The binder covers a surface of the copper homeostasis protein CutC homolog from Gammaproteobacteria made up of two β-strands, one near each end of the target sequence, and the helices and loops beside them. A 64-residue minibinder, it pairs a strand with each of those strands and lays its helices alongside.

Target sequence: MALLEICCYSMECALTAQRNGADRIELCAAPKEGGLTPSLGVLRSVREHITIPVHPIIRPRGGDFYYTDGEFAAMLEDIRLVRELGFPGLVTGVLTLDGDVDMLRMEKIMAAAGPLAVTFHRAFDMCANSFNALKNLADAGVARVLTSGQNPMRRKVYQ

Starting binder: SDNVSINVNALSLEDVAEGVRQTKPGLPAIAAARFEDFPRRNGEDRERITDLVSTGRIELVFPR

Backbone model:
Amino acid sequence: MALLEICCYSMECALTAQRNGADRIELCAAPKEGGLTPSLGVLRSVREHITIPVHPIIRPRGGDFYYTDGEFAAMLEDIRLVRELGFPGLVTGVLTLDGDVDMLRMEKIMAAAGPLAVTFHRAFDMCANSFNALKNLADAGVARVLTSGQNPMRRKVYQ
Amino acid sequence: SDNVSINVNALSLEDVAEGVRQTKPGLPAIAAARFEDFPRRNGEDRERITDLVSTGRIELVFPR
């Protein structure tokens, strides 16, 4: 059965989505950056008040998805915190400099997430070979991929 | 099978309530349409992608 997920940028949005019959929440901060990791205060509040599944995004900054080692280490710490708080899943994504899914870093993400359901977010749309990326993510145990189904750069060029 | 979801980006409380009300009734049709279109855009990999999703190996989440 198809599910309805609402991408929410506050606990008040998550409450409203739940009250109106959403099936799942993607929880973000910083809508102008396209969604960043929520603060610990927001994460704790959501765990207390929201009963439908909530998957926080793990994304330390706006811009691209090619992180420094320090940024990636912070992502792993945030994944461990989200797991400790009892969320059933999370949303994240990492690319290589060339724009492919970084499967070495995904392996570390999956290890840190443990039993949590991991969704790879819209960074997937940057990949040249969507089937290979999808298969590699599935083989690594990723549960979901968020995708528009098109390469945004290719679309822009040929308008 | 049914390993597809629709994601609505809600920038305000009004957008949340309206997004759920506008999307939930038609959800199966929206999801089916997005799933049919996704493999077509990827050319000859349609059957392989369908097999991954239908066997529960991975879910696809599409924006509304």
């Amino acid at each position: 059965m198809a599910l309805l997920e609402i991408c929410c940028y506050s606990m008040e949005c998550a409450l409203t989505a739940q009250r109106n019959g959403a099936d799942r929440i993607e929880l973000c901060a910083a809508p102008k950056e396209g969604g960043l990791t929520p603060s610990l205060g927001v994460l704790r509040s959501v765990r207390e008040h929201i009963t439908i599944p909530v998957h926080p995004i793990i994304r330390p900054r706006g811009g691209d998805f090619y992180y420094t080692d320090g940024e990636f280490a912070a992502m792993l710490e945030d994944i461990r915190l989200v797991r400790e708080l009892g969320f059933p899943g999370l949303v994240t994504g990492v690319l290589t400099l060339d724009g492919d899914v970084d499967m070495l870093r995904m392996e570390k993400i999956m290890a840190a997430a443990g039993p949590l359901a991991v969704t790879f977010h819209r960074a997937f749309d940057m990949c040249a070979n969507s089937f290979n990326a999808l298969k590699n993510l599935a083989d690594a145990g990723v549960a979901r991929v968020l995708t528009s189904g098109q390469n945004p750069m290719r679309r822009k060029v040929y308008q | 099978s049914d390993n597809v979801s629709i994601n609505v980006n809600a920038l305000s409380l009004e957008d949340v309530a309206e997004g759920v009300r506008q999307t939930k009734p038609g959800l199966p049709a929206i999801a089916a349409a997005r799933f049919e279109d996704f493999p077509r855009r990827n050319g000859e990999d349609r059957e392989r992608i369908t097999d991954l999703v239908s066997t529960g190996r991975i879910e696809l989440v599409f924006p509304r």

All structures and all gains or losses in binding described here are computed predictions, with no measurement behind them. Each candidate is built from, and compared with, the best design so far, called the template.

## Candidate 1

What happens when binder loop residue Ile58 changes to Val?

The candidate performs about as well as the template in silico. Ile58 rests against target Leu134, Leu137, Ala138, Val142, Arg144 and Val145, while the shorter Val reaches only Leu134, Ala138 and Arg144. Partial coverage of this largely hydrophobic patch appears sufficient, but Ile58 stays.

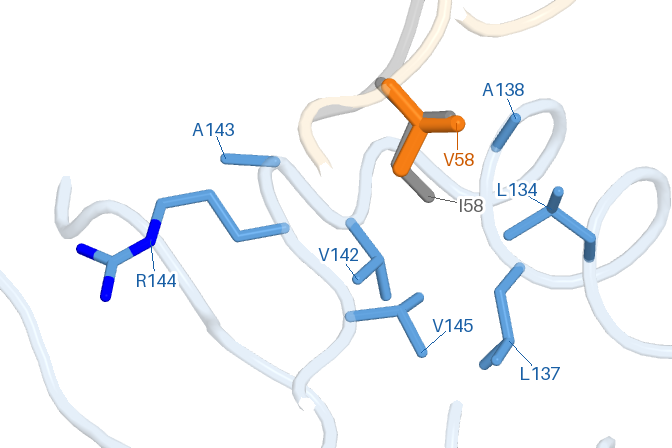
Ile58 to Val near target Leu134, Ala138 and Arg144, with the old side chain gray, the new one orange and target residues blue. In every panel, a dashed line is a polar contact in that particular model; some don't hold up in repeat predictions, and the text doesn't count them.

## Candidate 2

How does the binder fare with Val16 to Phe in its first helix and Val61 to Arg in its second strand?

It underperforms in silico by a wide margin and is dropped. Phe16 adds target Ile6 to the contacts with Cys13, Thr16 and Ala17. Arg61 keeps the strand pairing but trades packing against target Arg144 for salt bridges with Glu5 and Glu26. The binder shifts, perhaps to accommodate the added bulk, though neither substitution can be blamed alone.

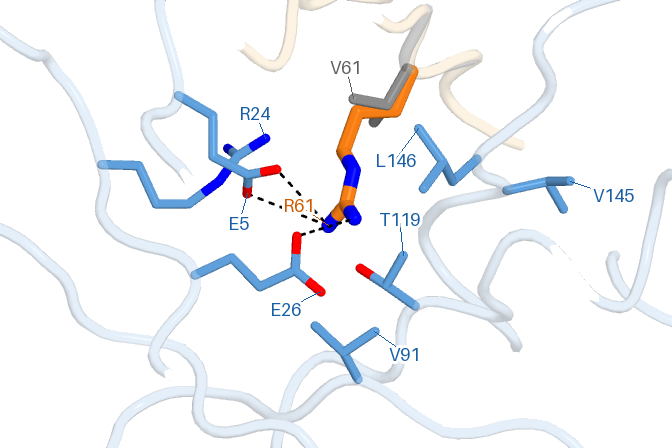
Val61 to Arg beside target Glu5, Glu26 and Leu146.

## Candidate 3

What follows from Ile6 to Arg with Val61 to Tyr, one in each binder strand?

In silico, the pair underperforms severely and is discarded. In the template, the binder's Ile6 backbone pairs with target Leu3 and Glu5, and Val61 with target Val145 and Thr147. The candidate cannot be placed reliably on the target, so its contacts offer no explanation.

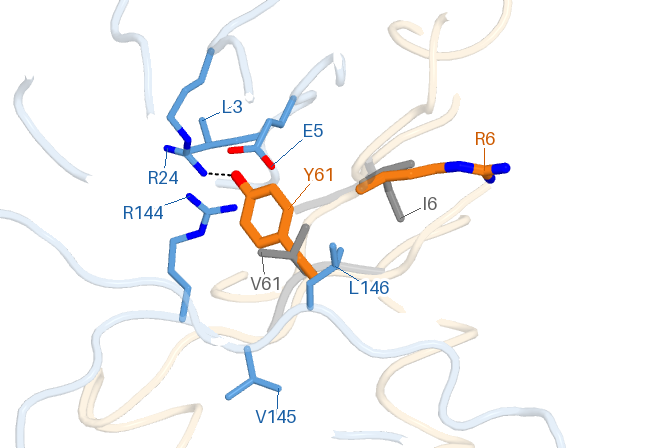
Val61 to Tyr and Ile6 to Arg, with target Leu3, Glu5, Arg144 and Leu146.

## Candidate 4

What is the effect of Pro63 to Ala, at the end of the binder's second strand?

This candidate outperforms the template in silico and replaces it. Pro63 leans on target Ser148, whereas Ala63 hydrogen-bonds, backbone to backbone, with target Thr147. Proline lacks an amide hydrogen, so supplying one plausibly extends the strand pairing. Binder Arg34 also gains a hydrogen bond to the Ser148 backbone.

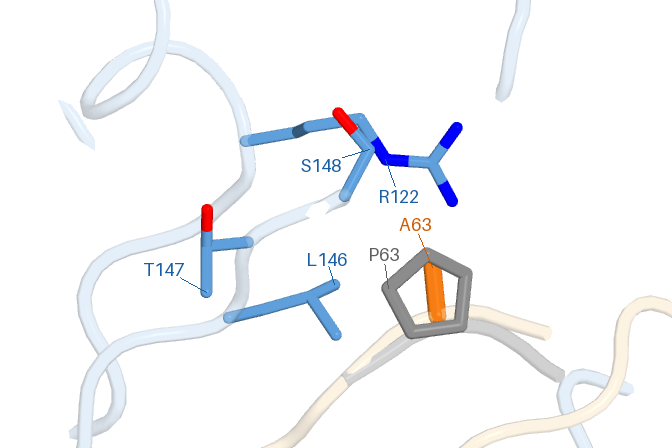
Pro63 to Ala alongside target Thr147 and Ser148.

## Candidate 5

How do Glu59 to Asp and Phe62 to Gln fare in the same strand?

Together they greatly underperform in silico, and neither is kept. Asp59 preserves the backbone pairing but loses the salt bridge and packing with target Arg144. Gln62 only grazes target Thr147 and Gly149, where the Phe ring sits snugly. Either loss could contribute.

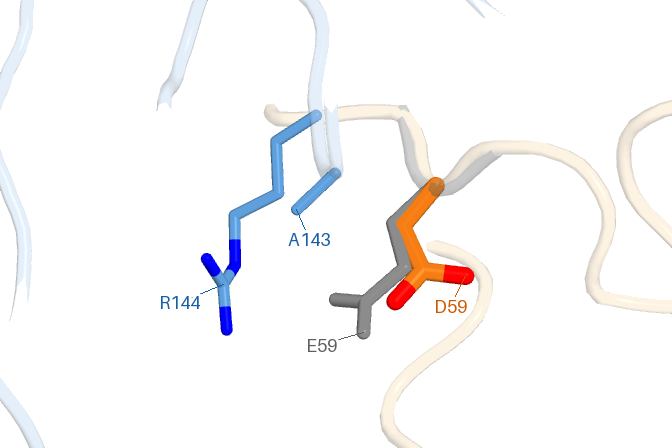
Glu59 to Asp next to target Ala143 and Arg144.

## Candidate 6

What does Ser5 to Phe do in the binder's first strand?

It underperforms in silico, so Ser5 remains. Ser5 touches target Leu3 and hydrogen-bonds to its backbone. Phe lies against target Leu3 and Arg24 but cannot make that side-chain bond, and binder Asn7 stops packing against target Glu5. New backbone bonds from binder Val4 apparently fail to compensate.

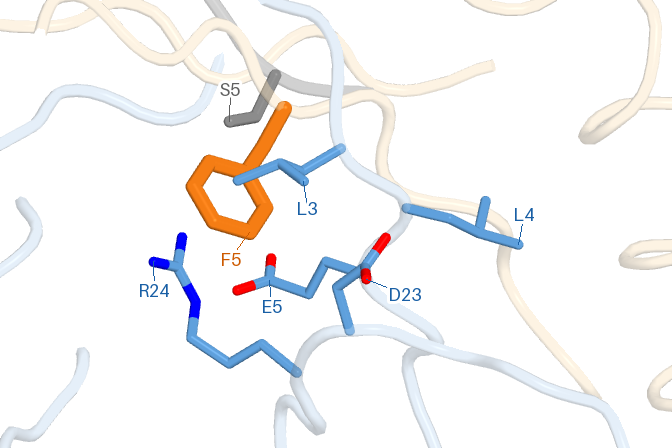
Ser5 to Phe near target Leu3, Glu5 and Arg24.

## Candidate 7

And what of Ser5 to Tyr?

Tyr underperforms the template heavily in silico and is also rejected. Like Phe, it meets target Leu3 and Arg24 and gives up serine's hydrogen bond. In addition, binder Glu59 no longer packs against target Arg144, which may account for the larger penalty.

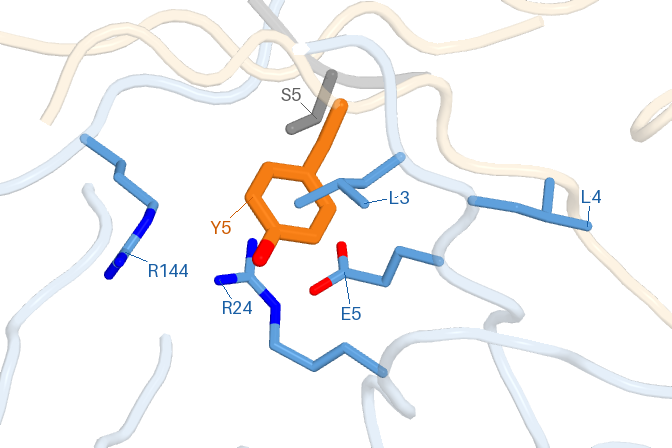
Ser5 to Tyr near target Leu3, Arg24 and Arg144.

## Candidate 8

What results from Val8 to Tyr in the first strand plus Lys24 to Asn in the first helix?

The combination underperforms in silico and is set aside. Tyr8 keeps the backbone pairing with target Glu5 and Cys7 and adds contact with target Ile6. Lys24 lies along target Leu4, hydrogen-bonds to the Gly21 backbone and forms a salt bridge with Asp23. The short, neutral Asn scarcely reaches the target, making it the likelier cause, though it is not tested alone.

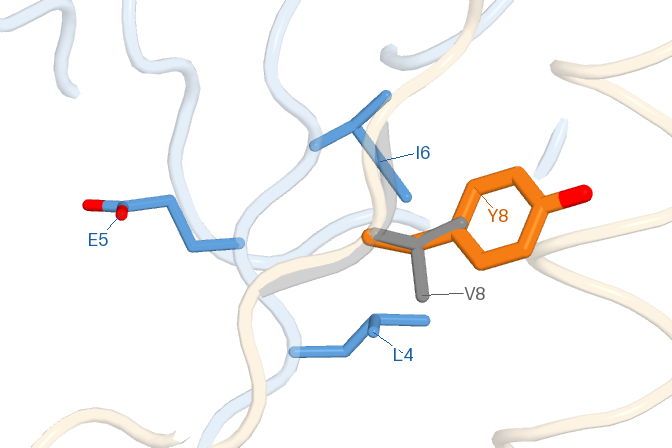
Val8 to Tyr beside target Leu4, Glu5 and Ile6.

## Candidate 9

How does Asn9 to Val, in the first strand, compare?

It roughly matches the template in silico and is not adopted. Asn9 both touches and hydrogen-bonds to target Tyr9, while Val contacts target Cys7 instead. The exchange of polar for nonpolar contact seems about even.

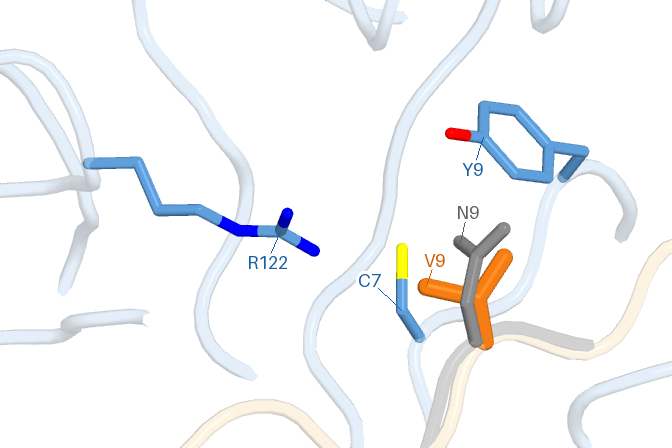
Asn9 to Val with target Cys7, Tyr9 and Arg122.

## Candidate 10

What comes of Val4 to Ala, at the start of that strand?

Performance in silico is essentially unchanged, and Val4 stays. Either residue merely brushes target Ala2 and Leu3, so there is probably little to lose by trimming.

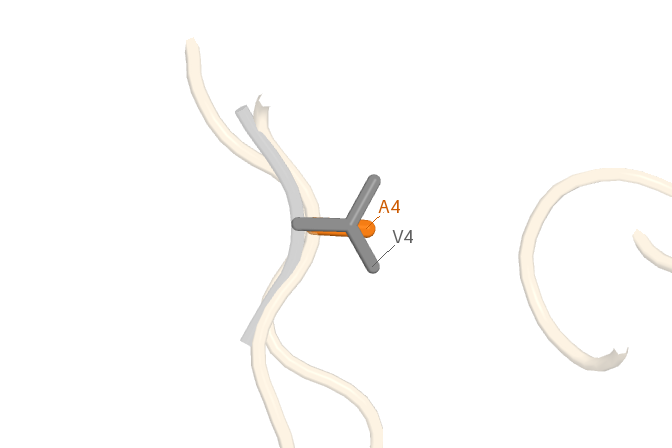
Val4 to Ala, with no target residue close enough to draw.

## Candidate 11

What if Leu27 changes to Arg in the second helix, and Ile58 to Glu?

The candidate underperforms sharply in silico and goes no further. In the template, Leu27 covers target Ala2, Leu3 and Leu4, and Ile58 sits against the patch around target Leu137 and Val142. Charges probably suit these nonpolar surfaces poorly, but no dependable model of the complex emerges to show which substitution matters.

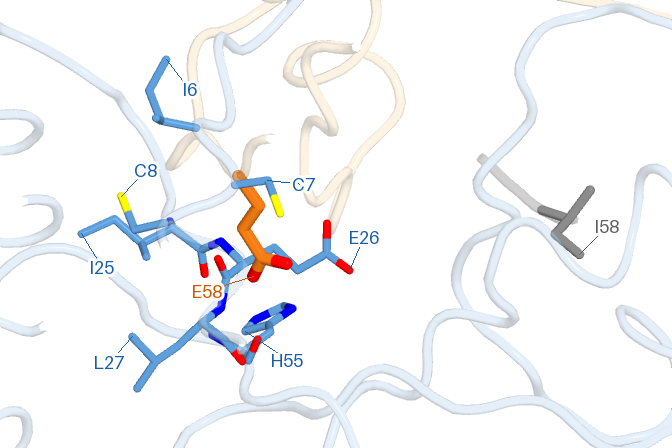
Ile58 to Glu, with the candidate overlaid on the template's pose and target Ile6, Cys7 and Glu26 among the residues drawn.

## Candidate 12

Where do Val20 to Ser in the first helix and Arg48 to Ser in the third leave the binder?

It underperforms in silico, and the template stands. Val20 contacts target Leu4 and Asn20; Ser gains a hydrogen bond to the Asn20 backbone but lets go of Leu4. Ser48 hardly reaches target Phe131, which the long Arg side chain lies against. Reduced hydrophobic packing at either site could be responsible.

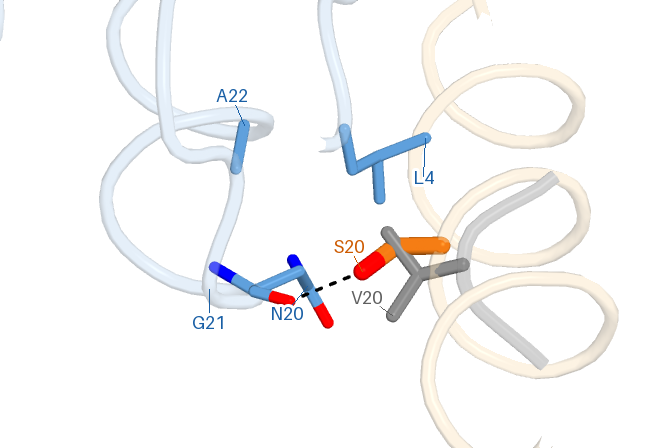
Val20 to Ser near target Leu4 and Asn20.

## Candidate 13

How do the binder's strands respond to Ile6 to Tyr and Glu59 to Tyr?

This candidate strongly underperforms in silico and is dropped. Both positions keep their backbone pairing, and Tyr59 still rests on target Arg144, but the salt bridge is gone. Candidate 5 shares that loss, which suggests the bridge matters, although neither candidate isolates it.

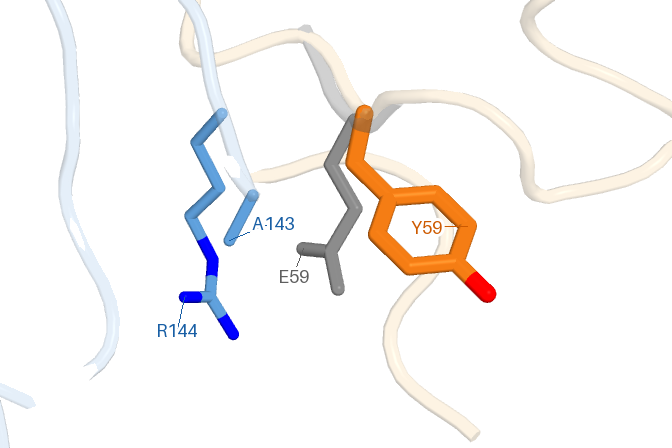
Glu59 to Tyr next to target Ala143 and Arg144.

## Candidate 14

What happens with Val8 to Trp and, in the following loop, Ala10 to Val?

The pair comes out about level in silico and is not carried forward. Trp8 retains the strand pairing and adds contact with target Ile6, while Val10 loses alanine's backbone bond to target Cys7. These effects may cancel. Position 8 appears to have room for a ring, which adds to the suspicion on Lys24 to Asn in candidate 8.

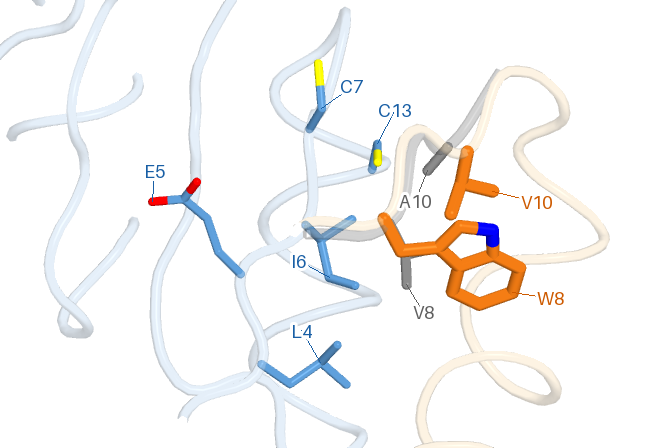
Val8 to Trp and Ala10 to Val along target Glu5, Ile6 and Cys7.

## Candidate 15

What do Glu14 to Arg and Val16 to Ala do in the first helix?

In silico the candidate outperforms the template, and both substitutions are carried forward. Neither Glu nor Arg at position 14 makes lasting contact with the target. Ala16 keeps target Thr16 and Ala17 but releases Ile6 and Cys13, while binder Val20 gains target Gly21 and Ala22. The smaller residue may let the helix settle closer, or the charge reversal may act indirectly; their shares cannot be separated.

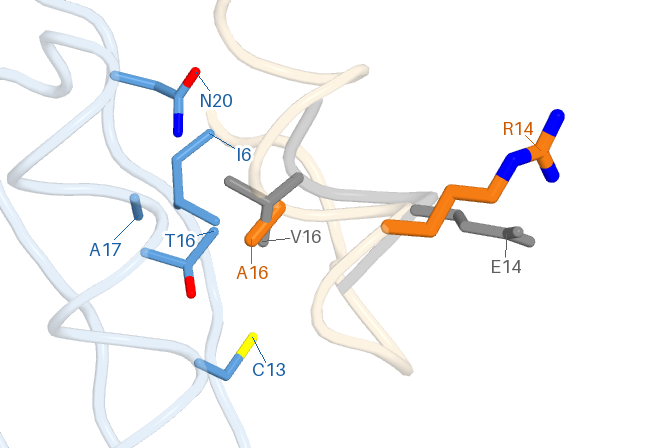
Val16 to Ala and Glu14 to Arg, with target Cys13, Thr16 and Ala17.

## Candidate 16

How does Ala10 to Ser fare together with Val20 to Leu?

The pair underperforms by a large margin in silico and is rejected. Ser10 keeps the backbone bond to target Cys7. Leu20 gains target Ala17 and loses Gly21, while binder Ala16 loses Ala17 and binder Arg21 loses its hydrogen bond to target Asn20. The longer Leu may prop the helix away, though Ser10 could also contribute.

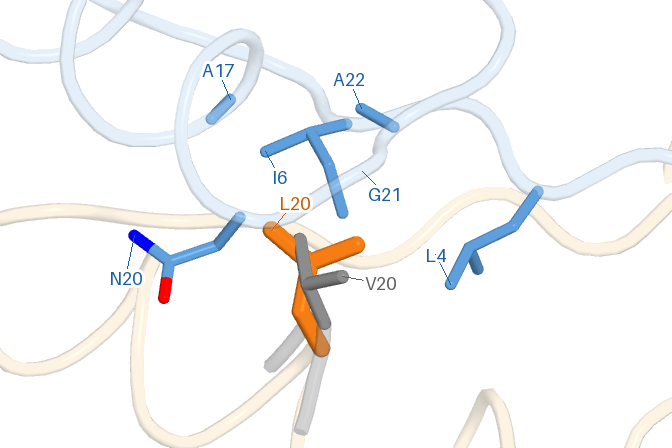
Val20 to Leu among target Leu4, Ile6, Ala17 and Asn20.

## Candidate 17

What is the effect of Ile49 to Lys in the third helix?

It underperforms drastically in silico, so Ile49 is retained. Ile49 presses against target Phe131, whereas Lys finds no stable partner. The binder moves, its Asn42 parting from target Gly149 and Gln150 and its Glu44 from target Ser130. Nonpolar contact with the aromatic ring probably anchors this region.

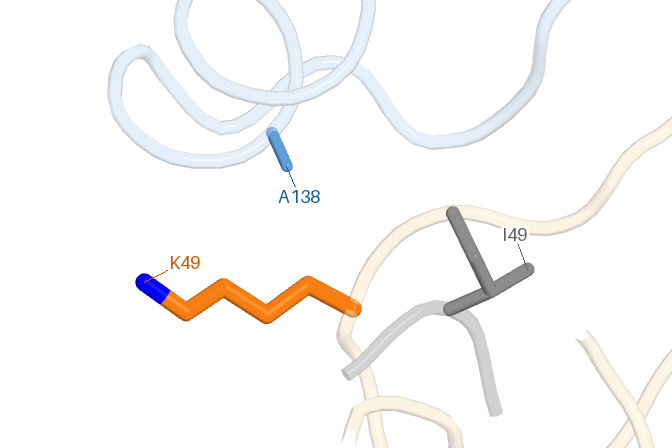
Ile49 to Lys, with the template overlaid on the new pose and target Ala138 drawn.

## The best design and what the target favors

Candidate 15 is the best overall. With Glu14 to Arg, Val16 to Ala and Pro63 to Ala, it far outperforms the starting binder in silico, and its interface is predicted with confidence.

Final binder: SDNVSINVNALSLRDAAEGVRQTKPGLPAIAAARFEDFPRRNGEDRERITDLVSTGRIELVFAR

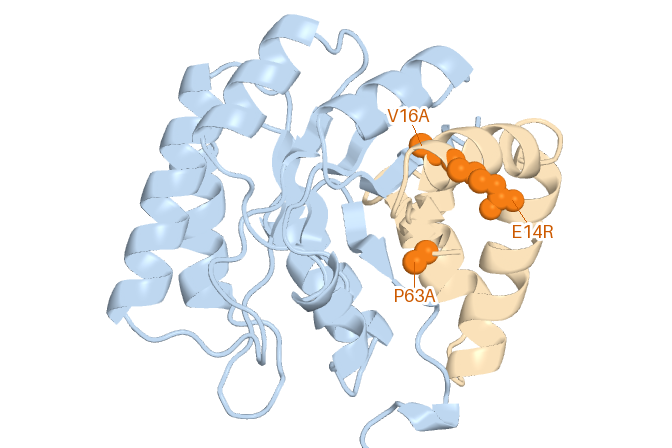
The whole final complex, with the target pale blue, the binder pale orange and side chains that differ from the start as orange spheres.

The predictions favor backbone pairing along both target strands: binder positions 6, 8 and 10 with target Leu3, Glu5 and Cys7, and positions 59, 61 and 63 with target Ala143, Val145 and Thr147. Position 63 does better with alanine's free amide than with proline, and position 5 with a small hydrogen-bonding serine than with an aromatic ring.

Around the strands, the models favor a hydrophobic residue at binder position 49 against target Phe131. Paired substitutions suggest, less certainly, nonpolar residues at 27 and 58, compact ones at 16, 20 and 61, and side chains long enough for salt bridges from binder Lys24 to target Asp23 and binder Glu59 to target Arg144. Binder positions 4, 8 and 9 appear more forgiving. Predicted binding tends to suffer when charges face hydrophobic patches, when bulk crowds the closely packed positions, or when those salt bridges are removed.